# Side-chain swaps in a minibinder against a serine protease

The target is a serine protease from Betaproteobacteria.

Target sequence: MLRPARRRILALGLLGGLLPLQAWADFPGTIARVKQSVVAVGTYVPVGNPRFRFLGTGFVVGDGNRVVTNAHVLASVPEGSDEKLVIALPGSGRVVARPVRREAADPDHDLALLRFDGPPLPALSLGDSSAVREGQDVAITGFPLGGSIGIVPVTHKGIVSALTPVGQPLASAQQLDSKTVRRLSLGGYTVLQLDIVSYPGNSGSPLYDPESGAVLGILNMVFVKGTKESALTNPSGISYAIPVSFLKALIGP

Starting binder sequence: SDDEEIAELQERLQELSDYIAELRELINDLPDDDEERRAELLAEAQAAMEAFERAFERYREVVRRR

Predicted starting complex, target first:
């Protein structure tokens, strides 16, 4: 039989937020906060037609003037190109674009950092991907079709379905030697395999904790590869996220 | 069977994913003033996304039953 004092213990569990005990009621609030930090990454050519061209999704971190995306999102815009990289926020009636410059990249983990000047945007906090477990609830928010007028960020929730090793495709077991196995092990890393609806345009979206909004990874839609057997176990529509630890390493202390 | 349905759903999901990617490229390449064609492609992309979501939810259901 529960006493009134045990109800106080449940209320004390909300001290970190000063909110009601209904933690699942916080997810819509988390979405509202997260989407203020999610941006479309693209190019702008003032005399072009179209003038804006969508490349992928990104999100704001740090001091509010730094944007994370996948390195491959930027691949069609070589350094020194006359096309100007921009971020865009969806707004009523108009796309508001801000120029960005390349700050850093980690092509091995498909990560890039961009920076913009002027007033900061709300930034996402970075969580701890080393603590992520299979079955953990996670969400993504991004722009599956771009930042065109009338397109809003789309949020999907699901779970981390596996912690999956990735690296160079392996030859058949008969072709492996100790040097090849050692080299692949040294160059490989673990990704977060997701059971979340995602679309080809979502590359660069934050993977985050639905309760706190802390980023756990960065969505990567080009990561699905394999042999015939991998195709059967990694169907189209399954997404992967790069653990946020690699982003923290790219940003530095 | 469940295995046959899973294989059919995987093929359907791949087809829809490829189609959505194609529609995104078409939308991205449209001139700024081609509003009617843009609206048509966006509506078609939205319908394809809804079909993808239905197939994905069915895929989850069948996989969970195993």
């Amino acid at each position: 039989m529960l006493r009134p004092a045990r109800r106080r213990i449940l209320a004390l569990g909300l001290l970190g937020g000063l909110l009601p005990l209904q933690a699942w009621a916080d997810f819509p609030g988390t979405i509202a906060r997260v989407k203020q930090s999610v941006v479309a990454v693209g190019t702008y050519v003032p005399v072009g037609n179209p003038r804006f061209r969508f490349l992928g999704t990104g999100f704001v971190v740090g001091d509010g003037n730094r944007v994370v995306t996948n390195a491959h999102v930027l691949a069609s815009v070589p350094e020194g190109s006359d096309e100007k990289l921009v971020i865009a926020l969806p707004g009523s009636g108009r796309v508001v674009a801000r120029p960005v410059r390349r700050e850093a990249a980690d092509p091995d983990h498909d990560l890039a950092l961009l920076r913009f000047d002027g007033p900061p945007l709300p930034a996402l906090s970075l969580g701890d991907s080393s603590a992520v477990r299979e079955g953990q609830d996670v969400a993504i928010t991004g722009f599956p079709l771009g930042g065109s007028i009338g397109i809003v960020p789309v949020t999907h929730k699901g779970i981390v379905s596996a912690l999956t090793p990735v690296g160079q495709p392996l030859a058949s077991a008969q072709q492996l030697d100790s040097k090849t196995v050692r080299r692949l092990s040294l160059g490989g890393y673990t990704v977060l395999q997701l059971d979340i609806v995602s679309y080809p345009g979502n590359s660069g979206s934050p993977l985050y904790d639905p309760e706190s909004g802390a980023v756990l990874g960065i969505l990567n839609m080009v990561f699905v590869k394999g042999t015939k057997e991998s195709a059967l176990t990694n169907p189209s529509g399954i997404s992967y996220a790069i653990p946020v630890s690699f982003l923290k390493a790219l940003i530095g202390p | 069977s469940d295995d046959e349905e899973i294989a059919e759903l995987q093929e359907r999901l791949q087809e829809l994913s490829d189609y959505i990617a194609e529609l995104r490229e078409l939308i991205n390449d449209l001139p700024d003033d081609d509003e009617e064609r843009r609206a048509e492609l966006l509506a078609e992309a939205q319908a394809a996304m809804e079909a993808f979501e239905r197939a994905f939810e069915r895929y989850r259901e069948v996989v969970r039953r195993r």

Nothing here was measured: all structures and effects on binding are computational predictions.

## 1. Pro31 to Thr

In the Pro31 to Thr variant, the predicted interaction with the target was greatly weakened. Pro31, in the loop between the binder's two helices, only grazed target Asn49 and Pro50, and with threonine there the binder could not be placed reliably. Such slight contacts did not explain so large a loss. The starting design remained the reference, the design to beat.

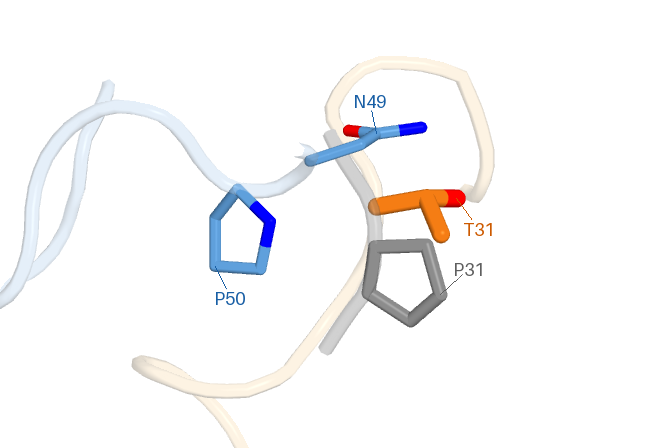
Pro31 to Thr near target Asn49 and Pro50, with the old side chain gray, the new one orange and target residues blue. The close-ups each come from a single predicted structure, whose polar contacts are dashed; a bond that most other predictions lack is treated as absent in the text.

## 2. Asp32 to Phe

Predicted affinity after swapping Asp32 to Phe turned out far lower. This loop aspartate had formed a salt bridge with target Arg51, rested against Pro50 and made backbone-mediated hydrogen bonds with Asn49 and Arg51. The variant had no dependable binding arrangement, perhaps because a bulky, uncharged ring could not replace a small acid beside the arginine. Asp32 stayed.

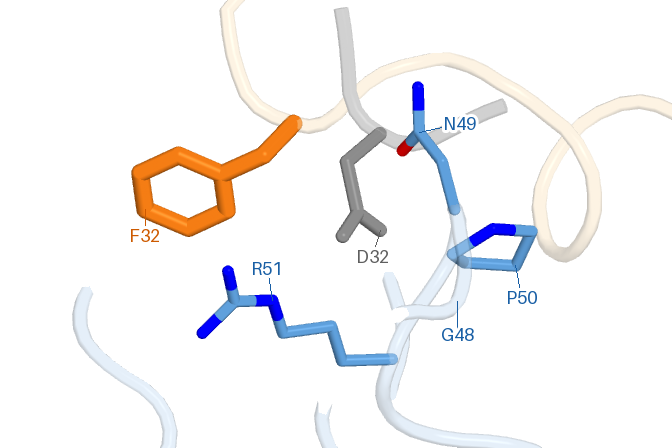
Asp32 to Phe beside target Asn49, Pro50 and Arg51.

## 3. Arg24 to Lys

For modelled binding, Arg24 to Lys was very harmful. From the binder's first helix, Arg24 had lain against target Phe54, Leu145 and Gly201. Lysine kept the positive charge, yet the position of the binder became uncertain. Its compact charged tip may have been harder to accommodate on this largely nonpolar patch than arginine's flat one. The swap was dropped.

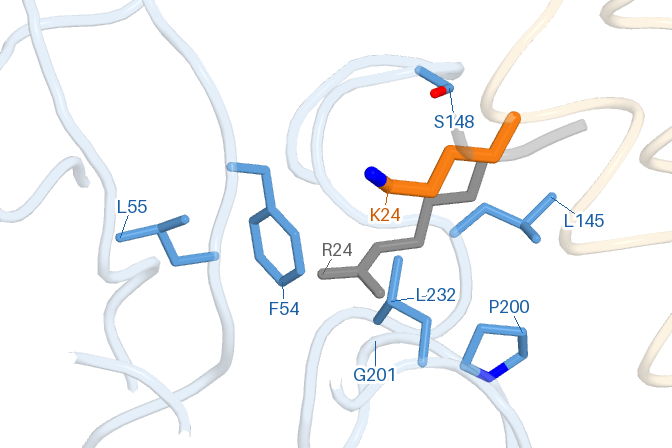
Arg24 to Lys among target residues including Phe54, Leu145 and Gly201.

## 4. Asn28 to Arg

According to the model, Asn28 to Arg likely diminished binding sharply. Asn28, late in the first helix, had nestled against target Arg53 and Phe54 and hydrogen-bonded to the Phe54 backbone. No trustworthy complex emerged with arginine, which was probably too long to reproduce that bond and may also have repelled Arg53. The reference was unchanged.

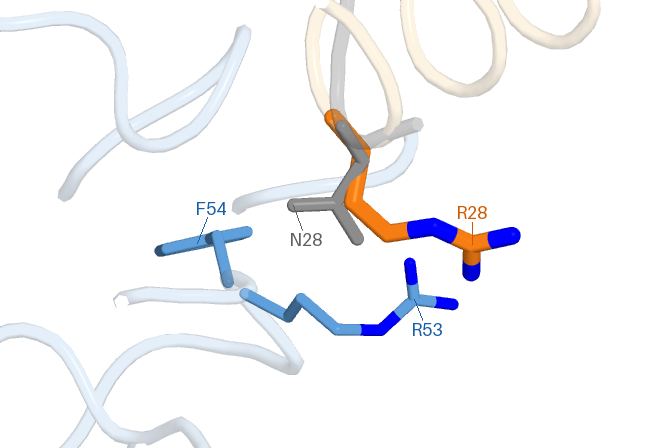
Asn28 to Arg next to target Arg53 and Phe54.

## 5. Glu53 to Trp

Carrying Glu53 to Trp, the binder was expected to attach much less firmly. In its second helix, Glu53 had touched target Val197 and Tyr199 and formed a hydrogen bond with the tyrosine. The tryptophan variant could not be docked with confidence. Losing a hydrogen-bond acceptor while adding a large ring plausibly spoiled the fit, and the glutamate was kept.

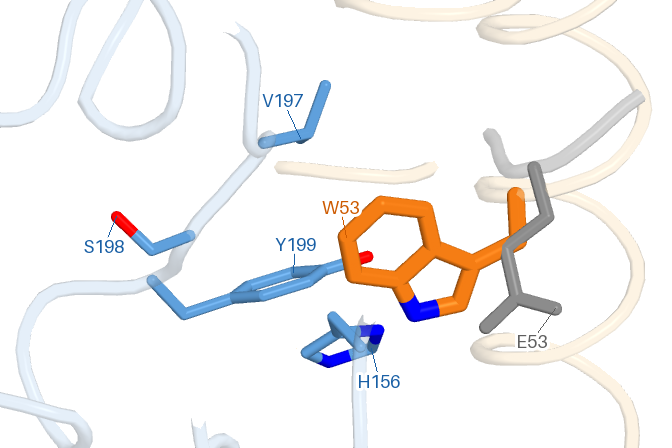
Glu53 to Trp near target Val197 and Tyr199.

## 6. Arg24 to Gln

Given Arg24 to Gln, the binder was predicted to bind far better. Glutamine kept the contacts with target Phe54 and Leu145 but gave up Gly201. Elsewhere, binder Gln14 gained a hydrogen bond to the backbone of target Gly237, while binder Tyr59 lost contact with target Pro235.

Set beside the lysine result, this suggested that the patch preferred a neutral side chain: an amide can still form hydrogen bonds without the cost of partly burying a charge. This variant became the reference.

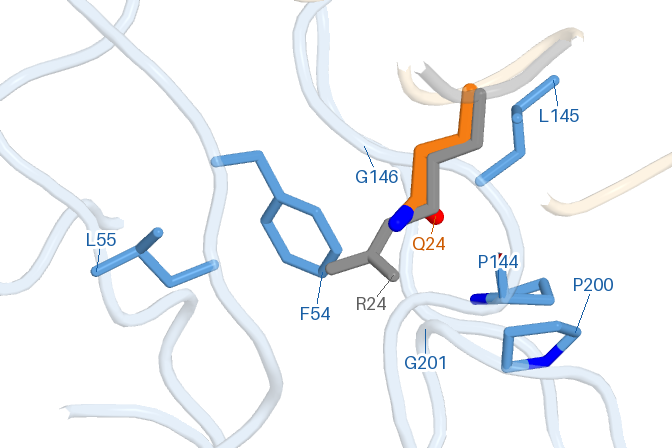
Arg24 to Gln beside target Phe54, Leu145 and Gly201.

## 7. Asn28 to Tyr

In the Asn28 to Tyr variant, the computed interaction was severely weakened. In the new reference, Asn28 lay against target Arg53 and Phe54 and hydrogen-bonded to both, and the swap left no credible placement for the binder. Tyrosine is uncharged, so repulsion could not explain both this result and the arginine one. Added bulk and loss of the short amide seemed the likelier shared cause. Asn28 was retained.

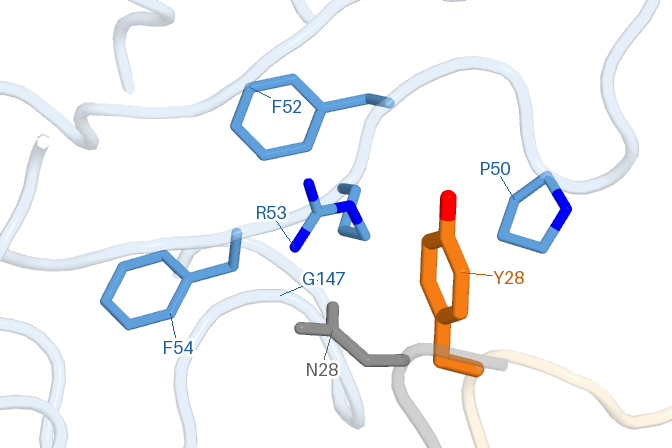
Asn28 to Tyr near target Pro50, Arg53 and Phe54.

## 8. Phe52 to Trp

Modelled affinity following Phe52 to Trp was about the same. Both rings, projecting from the second helix, leaned on target Val197 and Tyr199, and tryptophan also reached Ile238. Meanwhile, binder Arg60 lost its hydrogen bond to the backbone of target Asp195. The site apparently had room for a larger aromatic group, but the extra contact brought no net benefit, so Phe52 stayed.

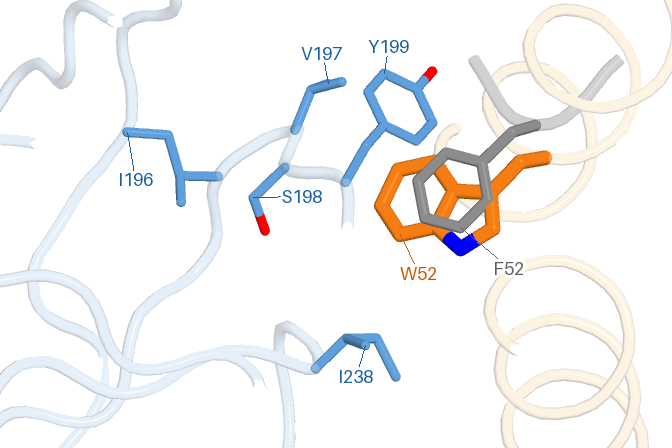
Phe52 to Trp against target Val197, Tyr199 and Ile238.

## 9. Met49 to Leu

For predicted binding, Met49 to Leu was highly damaging. Met49, in the second helix, had fitted against target Pro144, Leu145 and Tyr199, with a backbone hydrogen bond to the last. With leucine, the model could not settle on a bound arrangement. Both residues are hydrophobic, so shape probably mattered: branched leucine may not have reached where slender, flexible methionine did. The swap was discarded.

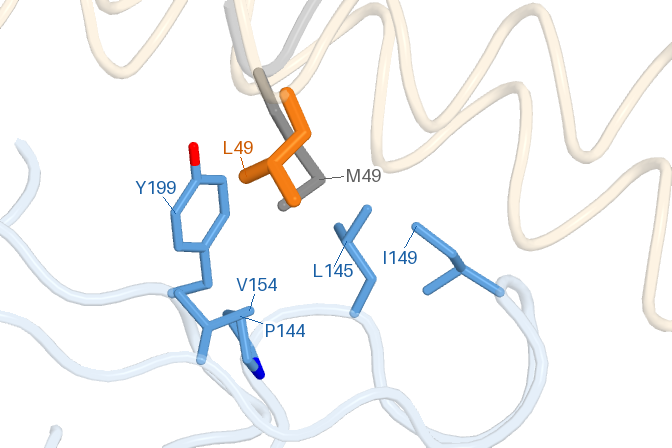
Met49 to Leu among target Pro144, Leu145 and Tyr199.

## 10. Gln24 to Glu

The model indicated that Gln24 to Glu likely reduced binding greatly. Glutamate still touched target Leu145 but lost Phe54. The two side chains are nearly identical in shape, so the likely causes were the new negative charge and the loss of a hydrogen-bond donor. Arginine, lysine and glutamate had now all fared worse here than neutral glutamine, which was kept.

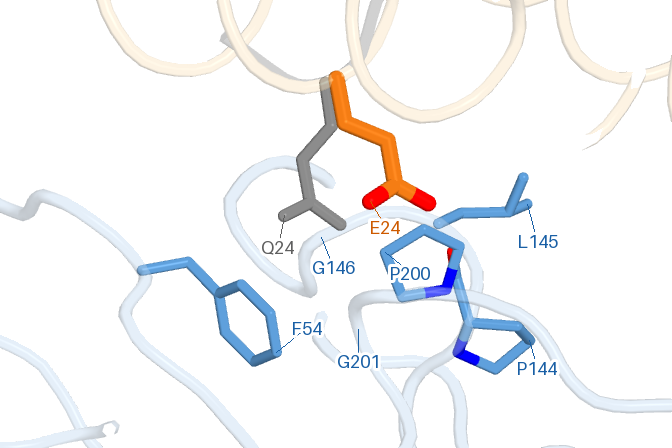
Gln24 to Glu beside target Phe54 and Leu145.

## 11. Asn28 to Lys

With Asn28 to Lys, the binder was predicted to hold on far less firmly. Asparagine's close fit and hydrogen bonds with target Arg53 and Phe54 disappeared, and lysine put a positive charge near Arg53. Binder Gln24 left target Phe54 and bonded to the Gly201 backbone, while binder Phe52 gained contact with target Gly237 and binder Gln14 lost its bond to that glycine.

All three larger replacements suggested that position 28 needed its short amide, with repulsion possibly an added penalty for the basic ones. The reference stood.

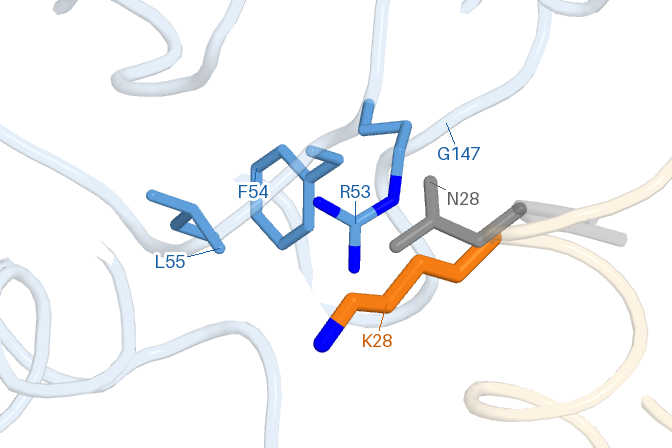
Asn28 to Lys next to target Arg53 and Phe54.

## 12. Tyr59 to Arg

Once given Tyr59 to Arg, the binder was expected to bind better. Tyr59, toward the end of the second helix, had only brushed target Ile238, whereas arginine formed a hydrogen bond to the Gly237 backbone. Its long reach and hydrogen-bond donors probably suited an accessible carbonyl in this target loop. The variant, now carrying both Gln24 and Arg59, became the reference.

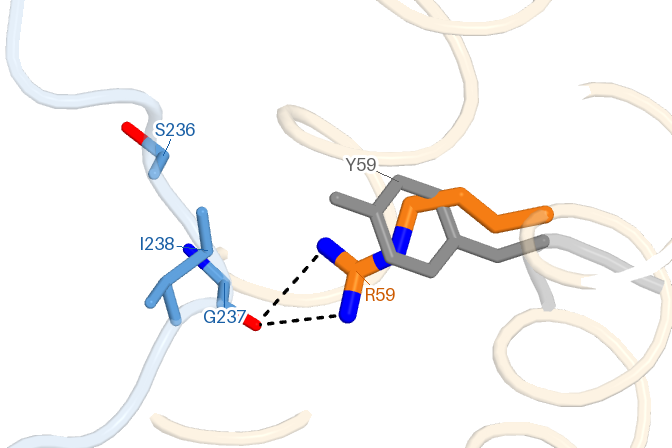
Tyr59 to Arg near target Ser236, Gly237 and Ile238.

## 13. Gln10 to Phe

In the Gln10 to Phe variant, the predicted interaction was essentially preserved. Gln10, early in the first helix, had only skimmed target Ser236, Gly237 and Ile238, while phenylalanine settled against Ala231 and Ile238. However, binder Gln14 and Arg59 both lost their hydrogen bonds to target Gly237, with Arg59 bonding to the Pro235 backbone instead. The gains and losses may have cancelled, and the swap was not carried forward.

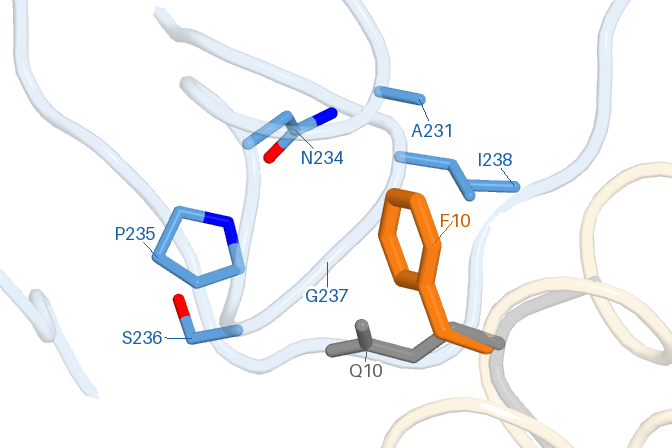
Gln10 to Phe near target Ala231, Ser236, Gly237 and Ile238.

## 14. Pro31 to Asp

Computed affinity following Pro31 to Asp turned out roughly unchanged. Aspartate made fuller contact with target Asn49 than proline had, while binder Asn28 lost its backbone hydrogen bond with target Arg53. Proline thus appeared dispensable, at least in this reference. The contacts did not reveal why threonine had fared so poorly in the starting design. With nothing gained, Pro31 remained.

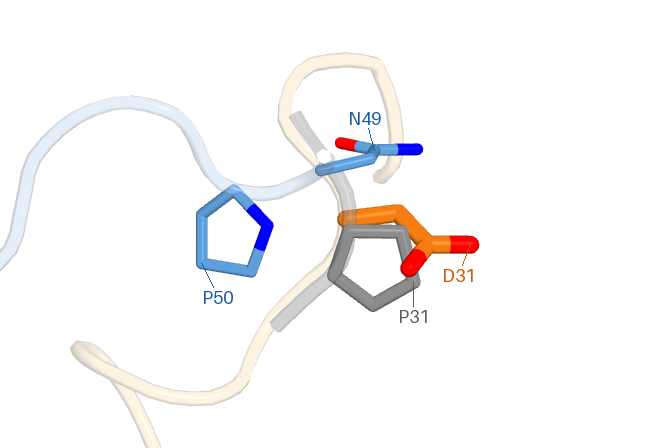
Pro31 to Asp beside target Asn49 and Pro50.

## 15. Leu30 to Trp

For binding as modelled, Leu30 to Trp was harmful. Both side chains at this loop position made only glancing contact with target Pro50, and the changes lay elsewhere. Binder Glu25 lost its salt bridge with target Arg53, binder Ile27 left target Leu145, and binder Gln14 lost its bond to target Gly237.

A new contact from binder Leu42 to target Ser148 and a hydrogen bond from binder Arg59 to the target's Ser236 backbone apparently did not compensate. The large ring may have shifted the binder's own packing. Leu30 was kept.

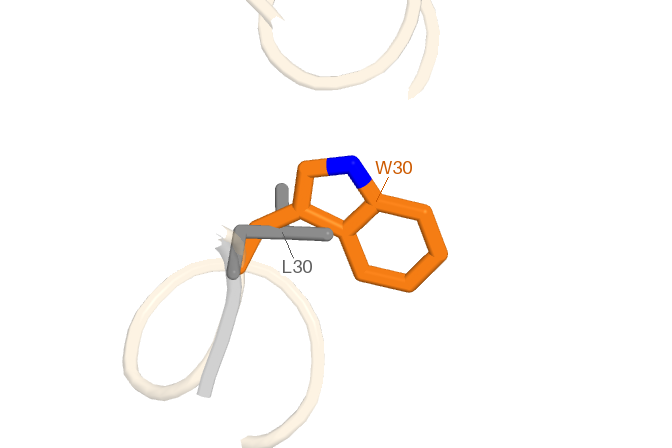
Leu30 to Trp, with no target residue close enough to be drawn.

## The final design

The best design combined Arg24 to Gln with Tyr59 to Arg. It was predicted to bind far better than the starting design, and its interface was modelled with confidence.

Final binder sequence: SDDEEIAELQERLQELSDYIAELQELINDLPDDDEERRAELLAEAQAAMEAFERAFERRREVVRRR

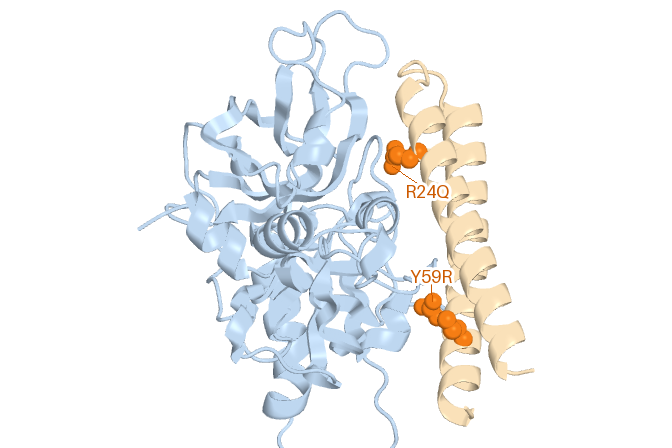
The final complex, with the target pale blue, the binder pale orange and the side chains that differ from the start shown as orange spheres.

## What the predictions favor for this target

Against target Phe54 and Leu145, the predictions favored a neutral amide at binder position 24, where the final glutamine also bonded to the target's Gly146 backbone. Position 28 did best with a short asparagine reaching the backbone of target Phe54. Nearby, the basic target loop suited an aspartate at binder position 32, and binder Glu25 and Asp29 paired with target Arg53, although those two were never varied.

On the second helix, the models favored flexible methionine at position 49 against target Pro144, Leu145 and Tyr199. Either phenylalanine or tryptophan served at 52, while glutamate at 53 supplied a hydrogen bond to target Tyr199. Arginine at 59 offered a long donor for the target's Gly237 backbone. Binder Phe56 and Arg60, both untested, covered the region around target Asp195.

The predictions argued against charge at binder position 24, larger residues at 28, leucine at 49, and bulky rings at 30, 32 or 53. Threonine at 31 was also disfavored, for reasons that stayed unclear. Added contact alone, as at positions 10 and 52, brought no predicted gain.